The target is a GFA family protein from a Verrucomicrobiota bacterium.

Target sequence: MEIAGGCLCGGTRYVLKVAPFSLVDCHCHDCRRSCGAPCVTWGSVRRADLIIGGREPRKVAHAGRIRSFAACCGTHLFFEESSDSETIDVTIASLDDPAPFAPQKVIWLEDKLPWVVIDQSLPSFPRSSAEGESKKNKTEKVKKSYKGSNGIEK

Starting binder: QEEPEVSYERYSEEDLKEMLRMYIRLLFRLEGGEDYQAFVELMNKMDKKELRAFLKYLERAYEERIQQ

The predicted pose of the binder on its target:
Amino acid sequence: MEIAGGCLCGGTRYVLKVAPFSLVDCHCHDCRRSCGAPCVTWGSVRRADLIIGGREPRKVAHAGRIRSFAACCGTHLFFEESSDSETIDVTIASLDDPAPFAPQKVIWLEDKLPWVVIDQSLPSFPRSSAEGESKKNKTEKVKKSYKGSNGIEK
Amino acid sequence: QEEPEVSYERYSEEDLKEMLRMYIRLLFRLEGGEDYQAFVELMNKMDKKELRAFLKYLERAYEERIQQ
């Protein structure tokens, strides 16, 4: 059975040859801003498992990442870490039948809007779900990270 | 507006058939029945150029359907 989706107006369609993996809800600032939404549910496939048809999506490069939007109606469809990444992410909400593909993790909680409620049974992470090797030294980081050390002016 | 259409040259014959099956289901609401199977058999007799032409035809039919 094919897993398919597309944009709001139907001008861009796609097929996933396999079920997406790495199903996450991302609350990061960029996902919120790019979709106009409090968070975005993503699933990953290998590039060869994504077939795009109809009209070419419009690619937007930002902060070294690439986001693809339907050029006809603006629906956010895909995300790529880079132009040569092995995987591509798909907005689960743009699938024709997204219900089987619920997120399994919540990421970027530090950017989550305060009025958004999350499923507390899911593992959740302040940033990405990769094991933070940031040194559990939060207290030490705060004490050591005097403001001037950031050096970054607005 | 003039968004470029997917040329489909980057896709294999199998990929074209996957896309065609998706459009056939959308347009005719067929889910594995005899009529769906008849379309599949028709596709299997097409060469790659014919598959692309058929796909472009179904794309246009679908776009017209959703504009109603």
């Amino acid at each position: 059975m094919e897993i398919a989706g597309g944009c709001l107006c139907g001008g861009t369609r796609y097929v996933l040859k396999v079920a997406p993996f790495s199903l996450v809800d991302c609350h990061c600032h960029d996902c919120r801003r790019s979709c106009g939404a409090p968070c975005v549910t993503w699933g990953s496939v290998r590039r060869a498992d994504l077939i795009i048809g109809g009209r070419e999506p419009r690619k937007v490069a930002h902060a070294g990442r690439i986001r693809s939007f339907a050029a006809c109606c603006g629906t956010h469809l895909f995300f790529e870490e880079s132009s040569d990444s092995e995987t591509i992410d798909v907005t689960i909400a743009s699938l024709d039948d997204p219900a089987p593909f619920a997120p399994q993790k919540v990421i970027w909680l530090e950017d989550k809007l305060p009025w958004v409620v999350i499923d507390q049974s899911l593992p959740s992470f302040p940033r990405s779900s990769a094991e933070g090797e940031s040194k559990k030294n939060k207290t030490e980081k705060v004490k050591k990270s005097y403001k001037g050390s950031n050096g970054i002016e607005k | 507006q003039e968004e470029p259409e997917v040329s489909y040259e980057r896709y294999s014959e199998e990929d074209l058939k996957e896309m065609l099956r998706m459009y056939i289901r959308l347009l005719f609401r067929l889910e594995g029945g005899e009529d769906y199977q008849a379309f599949v058999e028709l596709m299997n007799k097409m060469d790659k150029k014919e598959l692309r032409a058929f796909l472009k035809y179904l794309e246009r039919a679908y776009e017209e359907r959703i504009q109603q």

Every structure and outcome here is a computed prediction, with nothing measured in a lab.

Assume the starting binder, our working design, has Asp15 swapped to Gln and Arg25 to Tyr. These first-helix residues form salt bridges with target Lys17 and Glu2, respectively, and Asp15 also touches target Ile51. Is binding predicted to drop? Yes, it is. Gln15 keeps the Ile51 contact and hydrogen-bonds to the backbone of target Ala48, while Tyr25 rests on target Met1. These neutral contacts probably fail to make up for two lost charge pairs.

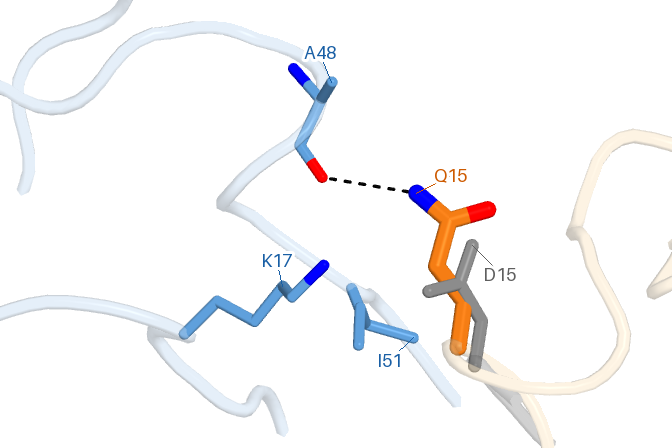
Asp15 to Gln near target Lys17, Ala48 and Ile51, with the old side chain gray, the new one orange and target residues blue. Throughout, dashed lines are the polar contacts of just the one model drawn; a bond that most other predictions lack is treated as absent in the text.

Val6, in the binder's N-terminal loop, nestles against target Ile52, Gly53, Gly54 and Glu56, with a backbone hydrogen bond to Gly54. Is it fair to claim that Val6 to Tyr makes a better binder? No, it is predicted to bind worse. Tyr6 finds no lasting contact, and binder Arg10 loses its salt bridge to target Glu56. The ring is probably too large for this spot.

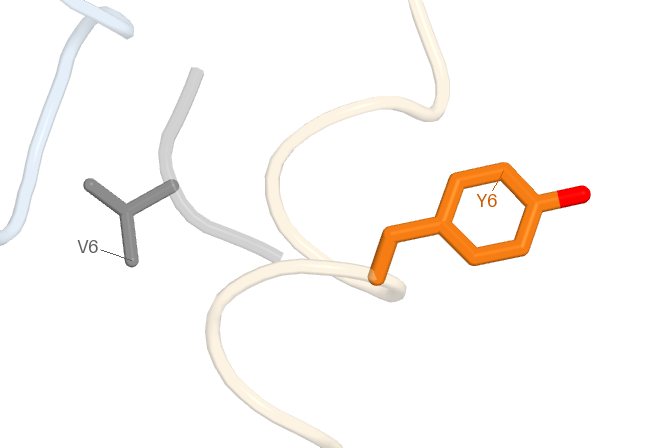
Val6 to Tyr, with the old binder overlaid on the new pose and no target residue near enough to draw.

In the same loop, Glu3 pairs with target Arg55, touches Ala71 and Cys72, and hydrogen-bonds to the Cys72 backbone, while Glu5 only grazes the target. Would Glu3 to Lys with Glu5 to Ala raise or lower binding? Neither; it is expected to stay about level. Lys3 touches only Arg55, despite their like charges, and Ala5 remains peripheral. The original salt bridge appears dispensable.

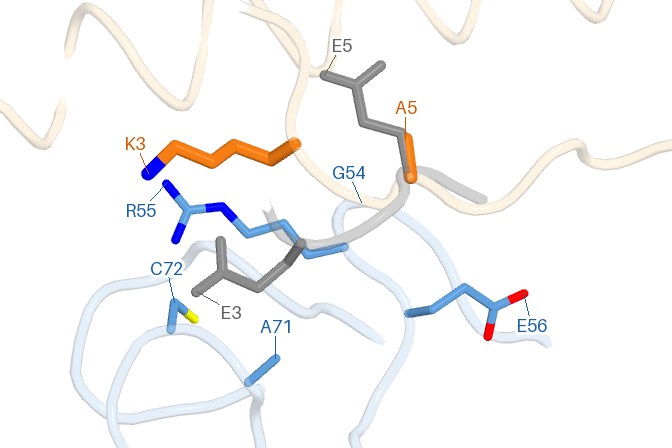
Glu3 to Lys and Glu5 to Ala beside target Gly54, Arg55, Glu56, Ala71 and Cys72.

Suppose Arg21 goes to Asp and Met22 to Trp in the first helix. Arg21 hardly reaches target Glu2, while Met22 lies on target Arg13 and Val15. Does predicted binding fall? Yes. Trp22 keeps both contacts and adds target Ala4, but Asp21 puts a negative charge near Glu2, and the Arg10 salt bridge disappears. Repulsion or the added bulk could be responsible.

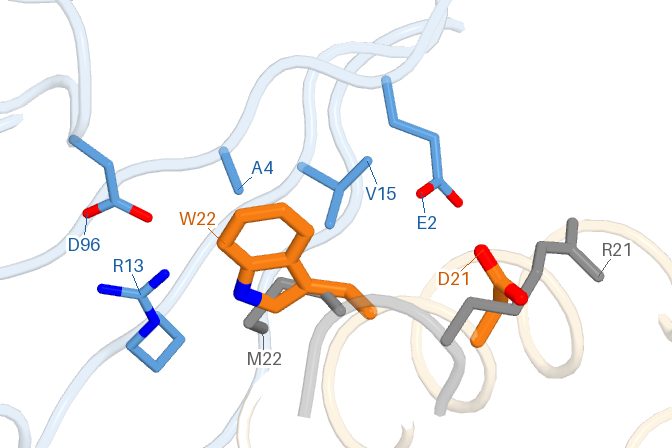
Arg21 to Asp and Met22 to Trp with target Glu2, Ala4, Arg13, Val15 and Asp96.

The loop's Tyr8 rests on target Gly53 and hydrogen-bonds to the Gly54 backbone. The first helix's Met19 spans target Tyr14, Val15, Ile51, Ile52 and Gly53. Would you agree that Tyr8 to Arg with Met19 to Tyr binds better? The prediction disagrees: this variant is far worse. Arg8 has no stable partner. Tyr19 gains hydrogen bonds to the backbones of target Arg13 and Gly53 but leaves Tyr14 and Val15. Losing the loop's ring and forcing a rigid one into the helix site may both contribute.

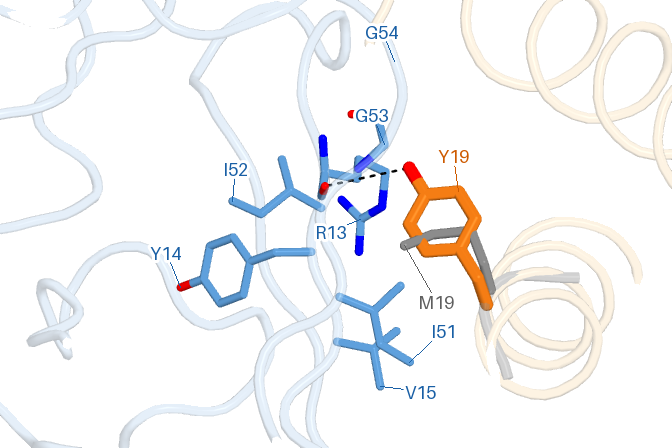
Met19 to Tyr among target Arg13, Tyr14, Val15 and Ile51 through Gly54.

Which way would Glu3 to Phe move binding, given the glutamate's bonds to target Arg55 and Cys72? Most likely neither way, as predicted binding is about unchanged. Phe3 lies against target Arg55, Ala71 and Cys72 without either polar bond, again suggesting that this position needs no negative charge.

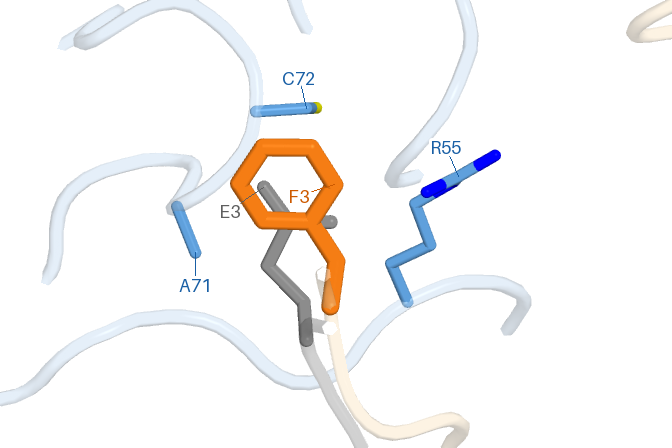
Glu3 to Phe against target Arg55, Ala71 and Cys72.

Assume Glu3 goes to Arg and Val6 to Ile, altering the partner of target Arg55 and the side chain tucked against target Ile52 through Gly54. Is binding predicted to drop? Yes. Arg3 touches only target Ala71. Ile6 keeps the backbone hydrogen bond but no longer packs against Gly54, and the Arg10 salt bridge is lost. Since position 3 tolerates Lys and Phe, the larger residue at 6 is the likelier cause, though it is not tested alone.

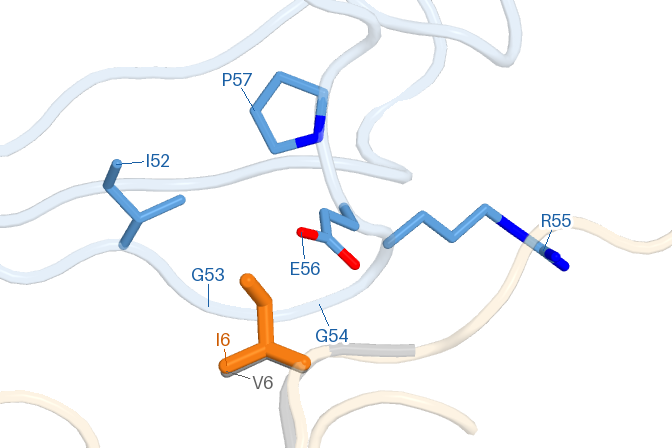
Val6 to Ile along target Ile52 through Pro57.

Tyr8 holds the target's Gly53 and Gly54, and Glu63, in the binder's third helix, forms a salt bridge with target Arg55. Does Tyr8 to Asn with Glu63 to Arg give a better binder? No, a worse one by prediction. Asn8 makes no persistent contact, and Arg63 touches target Gly11 and Arg55, bringing two positive charges together. Both the missing ring and the repulsion are plausible costs.

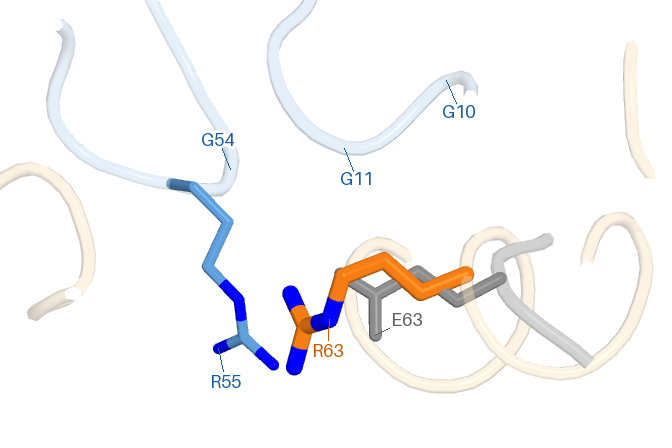
Glu63 to Arg near target Gly10, Gly11, Gly54 and Arg55.

Tyr23, in the first helix, leans on target Arg13, and Glu59, in the third, hydrogen-bonds to the backbone of target Gly54. Would Tyr23 to His with Glu59 to Phe raise or lower binding? It is expected to lower it sharply. His23 scarcely reaches Arg13, while Phe59 contacts target Arg13, Gly53 and Gly54 with no hydrogen bond. The ring at 59 may crowd the site, or the tyrosine may be hard to replace.

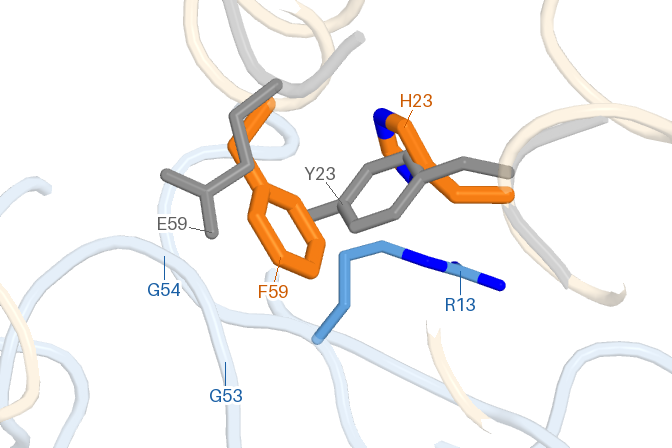
Tyr23 to His and Glu59 to Phe around target Arg13, Gly53 and Gly54.

Suppose Leu27 goes to Val and Glu59 to Gln. Leu27, in the first helix, has no regular target contact, while Glu59 touches and hydrogen-bonds to target Gly54. Is binding predicted to drop? No, it is predicted to rise, and this variant becomes the working design. Val27 stays off the interface, and Gln59 touches Gly54 without the hydrogen bond in this model. Elsewhere, binder Glu5, Arg21 and Met22 gain contacts with target Arg55, Glu2 and Ala4, respectively. A neutral amide may suit the glycine backbone better, or Val27 may adjust the helix packing; the swaps cannot be separated.

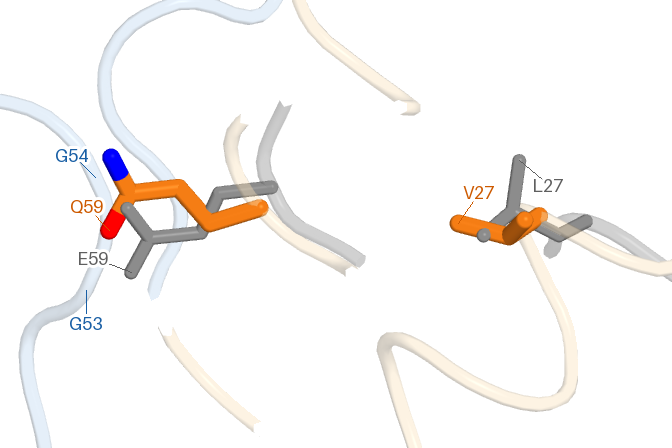
Leu27 to Val and Glu59 to Gln, with target Gly53 and Gly54.

Arg21 now touches target Glu2 and forms a salt bridge with it. Agree or disagree: Arg21 to Val improves on the working design? Disagree; modelled binding is weaker. Val21 only brushes Glu2, and binder Met22 loses target Ala4. As the Asp21 variant also suggests, a long, positive side chain seems to suit this acidic neighbor.

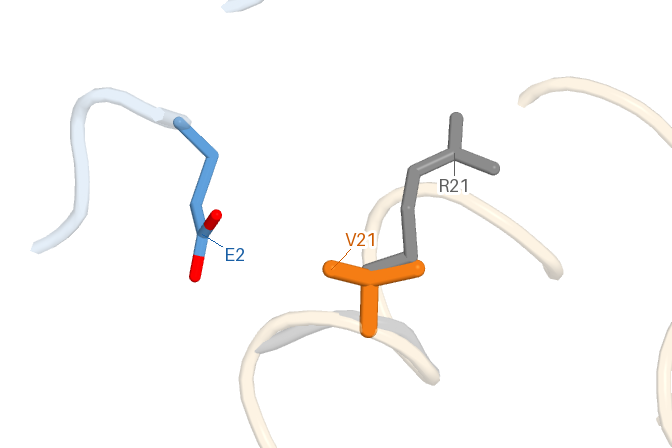
Arg21 to Val opposite target Glu2.

Glu3 now pairs with target Arg58, touches Ala71 and hydrogen-bonds to Arg55 through its own backbone. Glu63 still pairs with Arg55. Would Glu3 to Ser with Glu63 to Phe raise or lower binding? Neither, according to the prediction. Ser3 keeps the backbone bond and adds a hydrogen bond to the backbone of target Glu56, while Phe63 settles on target Cys9 and Gly11. These contacts may offset the two lost salt bridges.

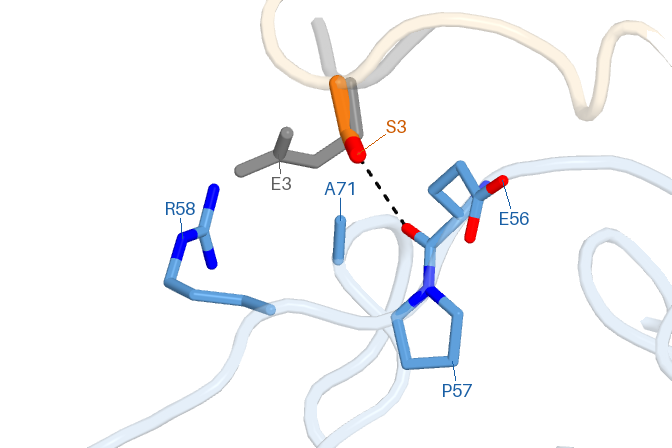
Glu3 to Ser near target Glu56, Pro57, Arg58 and Ala71.

Assume Glu5 goes to Leu and Glu63 to Asp, both at positions that contact target Arg55. Does predicted binding fall? Yes, it falls. Leu5 still touches Arg55 and Asp63 still forms the salt bridge, so the contacts do not explain the decline.

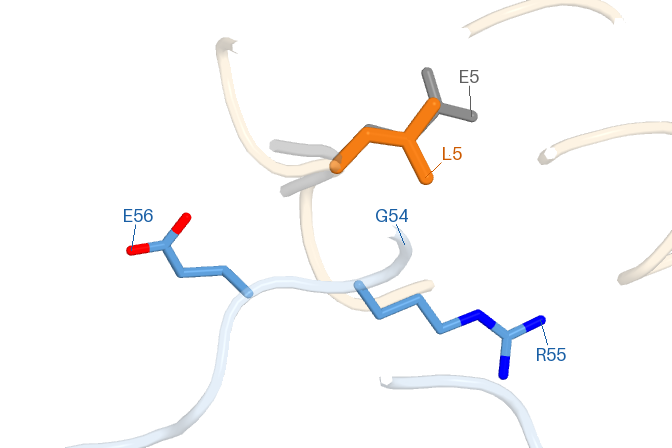
Glu5 to Leu beside target Gly54, Arg55 and Glu56.

Met19 bridges two target strands, touching Tyr14 and Val15 on one and Ile51 through Gly53 on the other. Does the claim that Met19 to Leu binds better hold up? No, predicted binding is about equal, so Met19 stays. Leu19 gives up the first strand but retains all three contacts on the second, which suggests that those matter more.

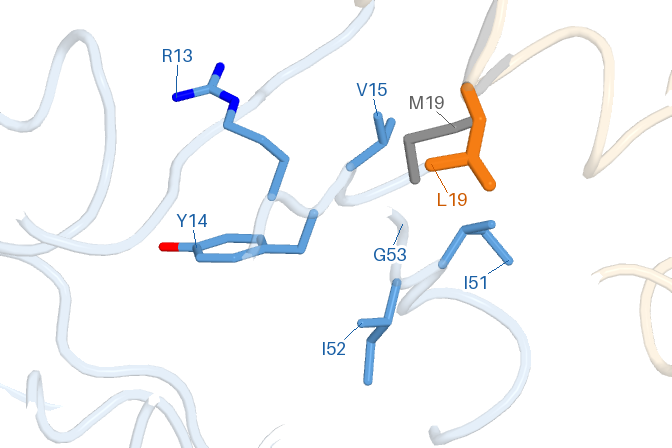
Met19 to Leu between target Arg13 through Val15 and Ile51 through Gly53.

The loop's Tyr11 lies on target Ile51 and hydrogen-bonds to the Ile52 backbone, on the strand that Met19 also covers. Would Tyr11 to Val with Met19 to Val raise or lower binding? The expected result is a large drop. Val11 loses steady contact, Val19 reaches only Ile51, and the Arg10 salt bridge goes. Two short side chains probably leave this strand poorly covered.

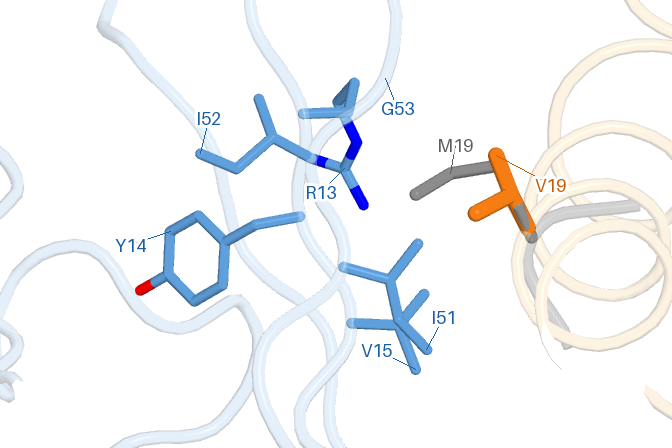
Met19 to Val with target Arg13 through Val15 and Ile51 through Gly53.

Suppose Glu18 goes to Ile. This first-helix residue touches target Ile51, and in the starting design it sits near the like-charged target Glu2. Is binding predicted to drop? No, it is predicted to rise, and the swap is kept. Ile18 contacts target Glu2, Val15, Lys17 and Ile51. A branched hydrocarbon likely suits the nonpolar Val15 and Ile51 better than a carboxylate, and it cannot repel Glu2.

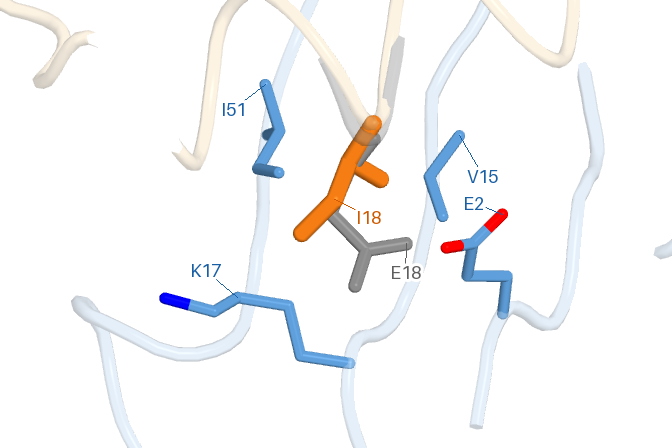
Glu18 to Ile against target Glu2, Val15, Lys17 and Ile51.

The best design overall carries Glu18 to Ile, Leu27 to Val and Glu59 to Gln. It is predicted to bind far better than the start, with a confidently modelled interface in which Gln59 does hydrogen-bond to the backbone of target Gly54.

Final binder: QEEPEVSYERYSEEDLKIMLRMYIRLVFRLEGGEDYQAFVELMNKMDKKELRAFLKYLQRAYEERIQQ

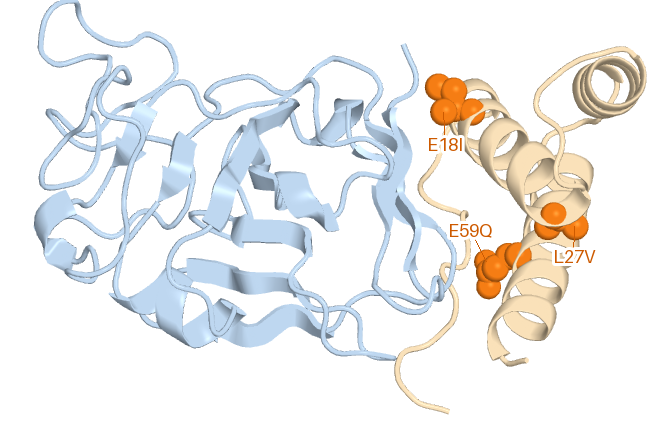
The final complex, with the target pale blue, the binder pale orange and the changed side chains as orange spheres.

The predictions favor nonpolar cover over the target's Val15 and Ile51 through Gly53, supplied by binder Ile18 and Met or Leu at 19. Along the target's Ile52 to Glu56 backbone, they favor a compact Val6 and the hydrogen-bonding tyrosines at 8 and 11. The best design also keeps Met22 and Tyr23 on target Arg13, with a neutral, polar Gln59 by Gly54, although evidence for the tyrosines and these positions comes from paired swaps.

Around this core, the models favor binder Arg21 opposite target Glu2 and retain Asp15 with target Lys17 and Arg10 with target Glu56. Position 3 accepts varied side chains, and 63 can be Glu or, alongside Ser3, Phe. The predictions argue against enlarging position 6 or shortening 21. With less certainty, they also argue against Val or Tyr at 19, Phe at 59, removing the interface tyrosines, and placing like charges at 21 or 63 beside target Glu2 or Arg55.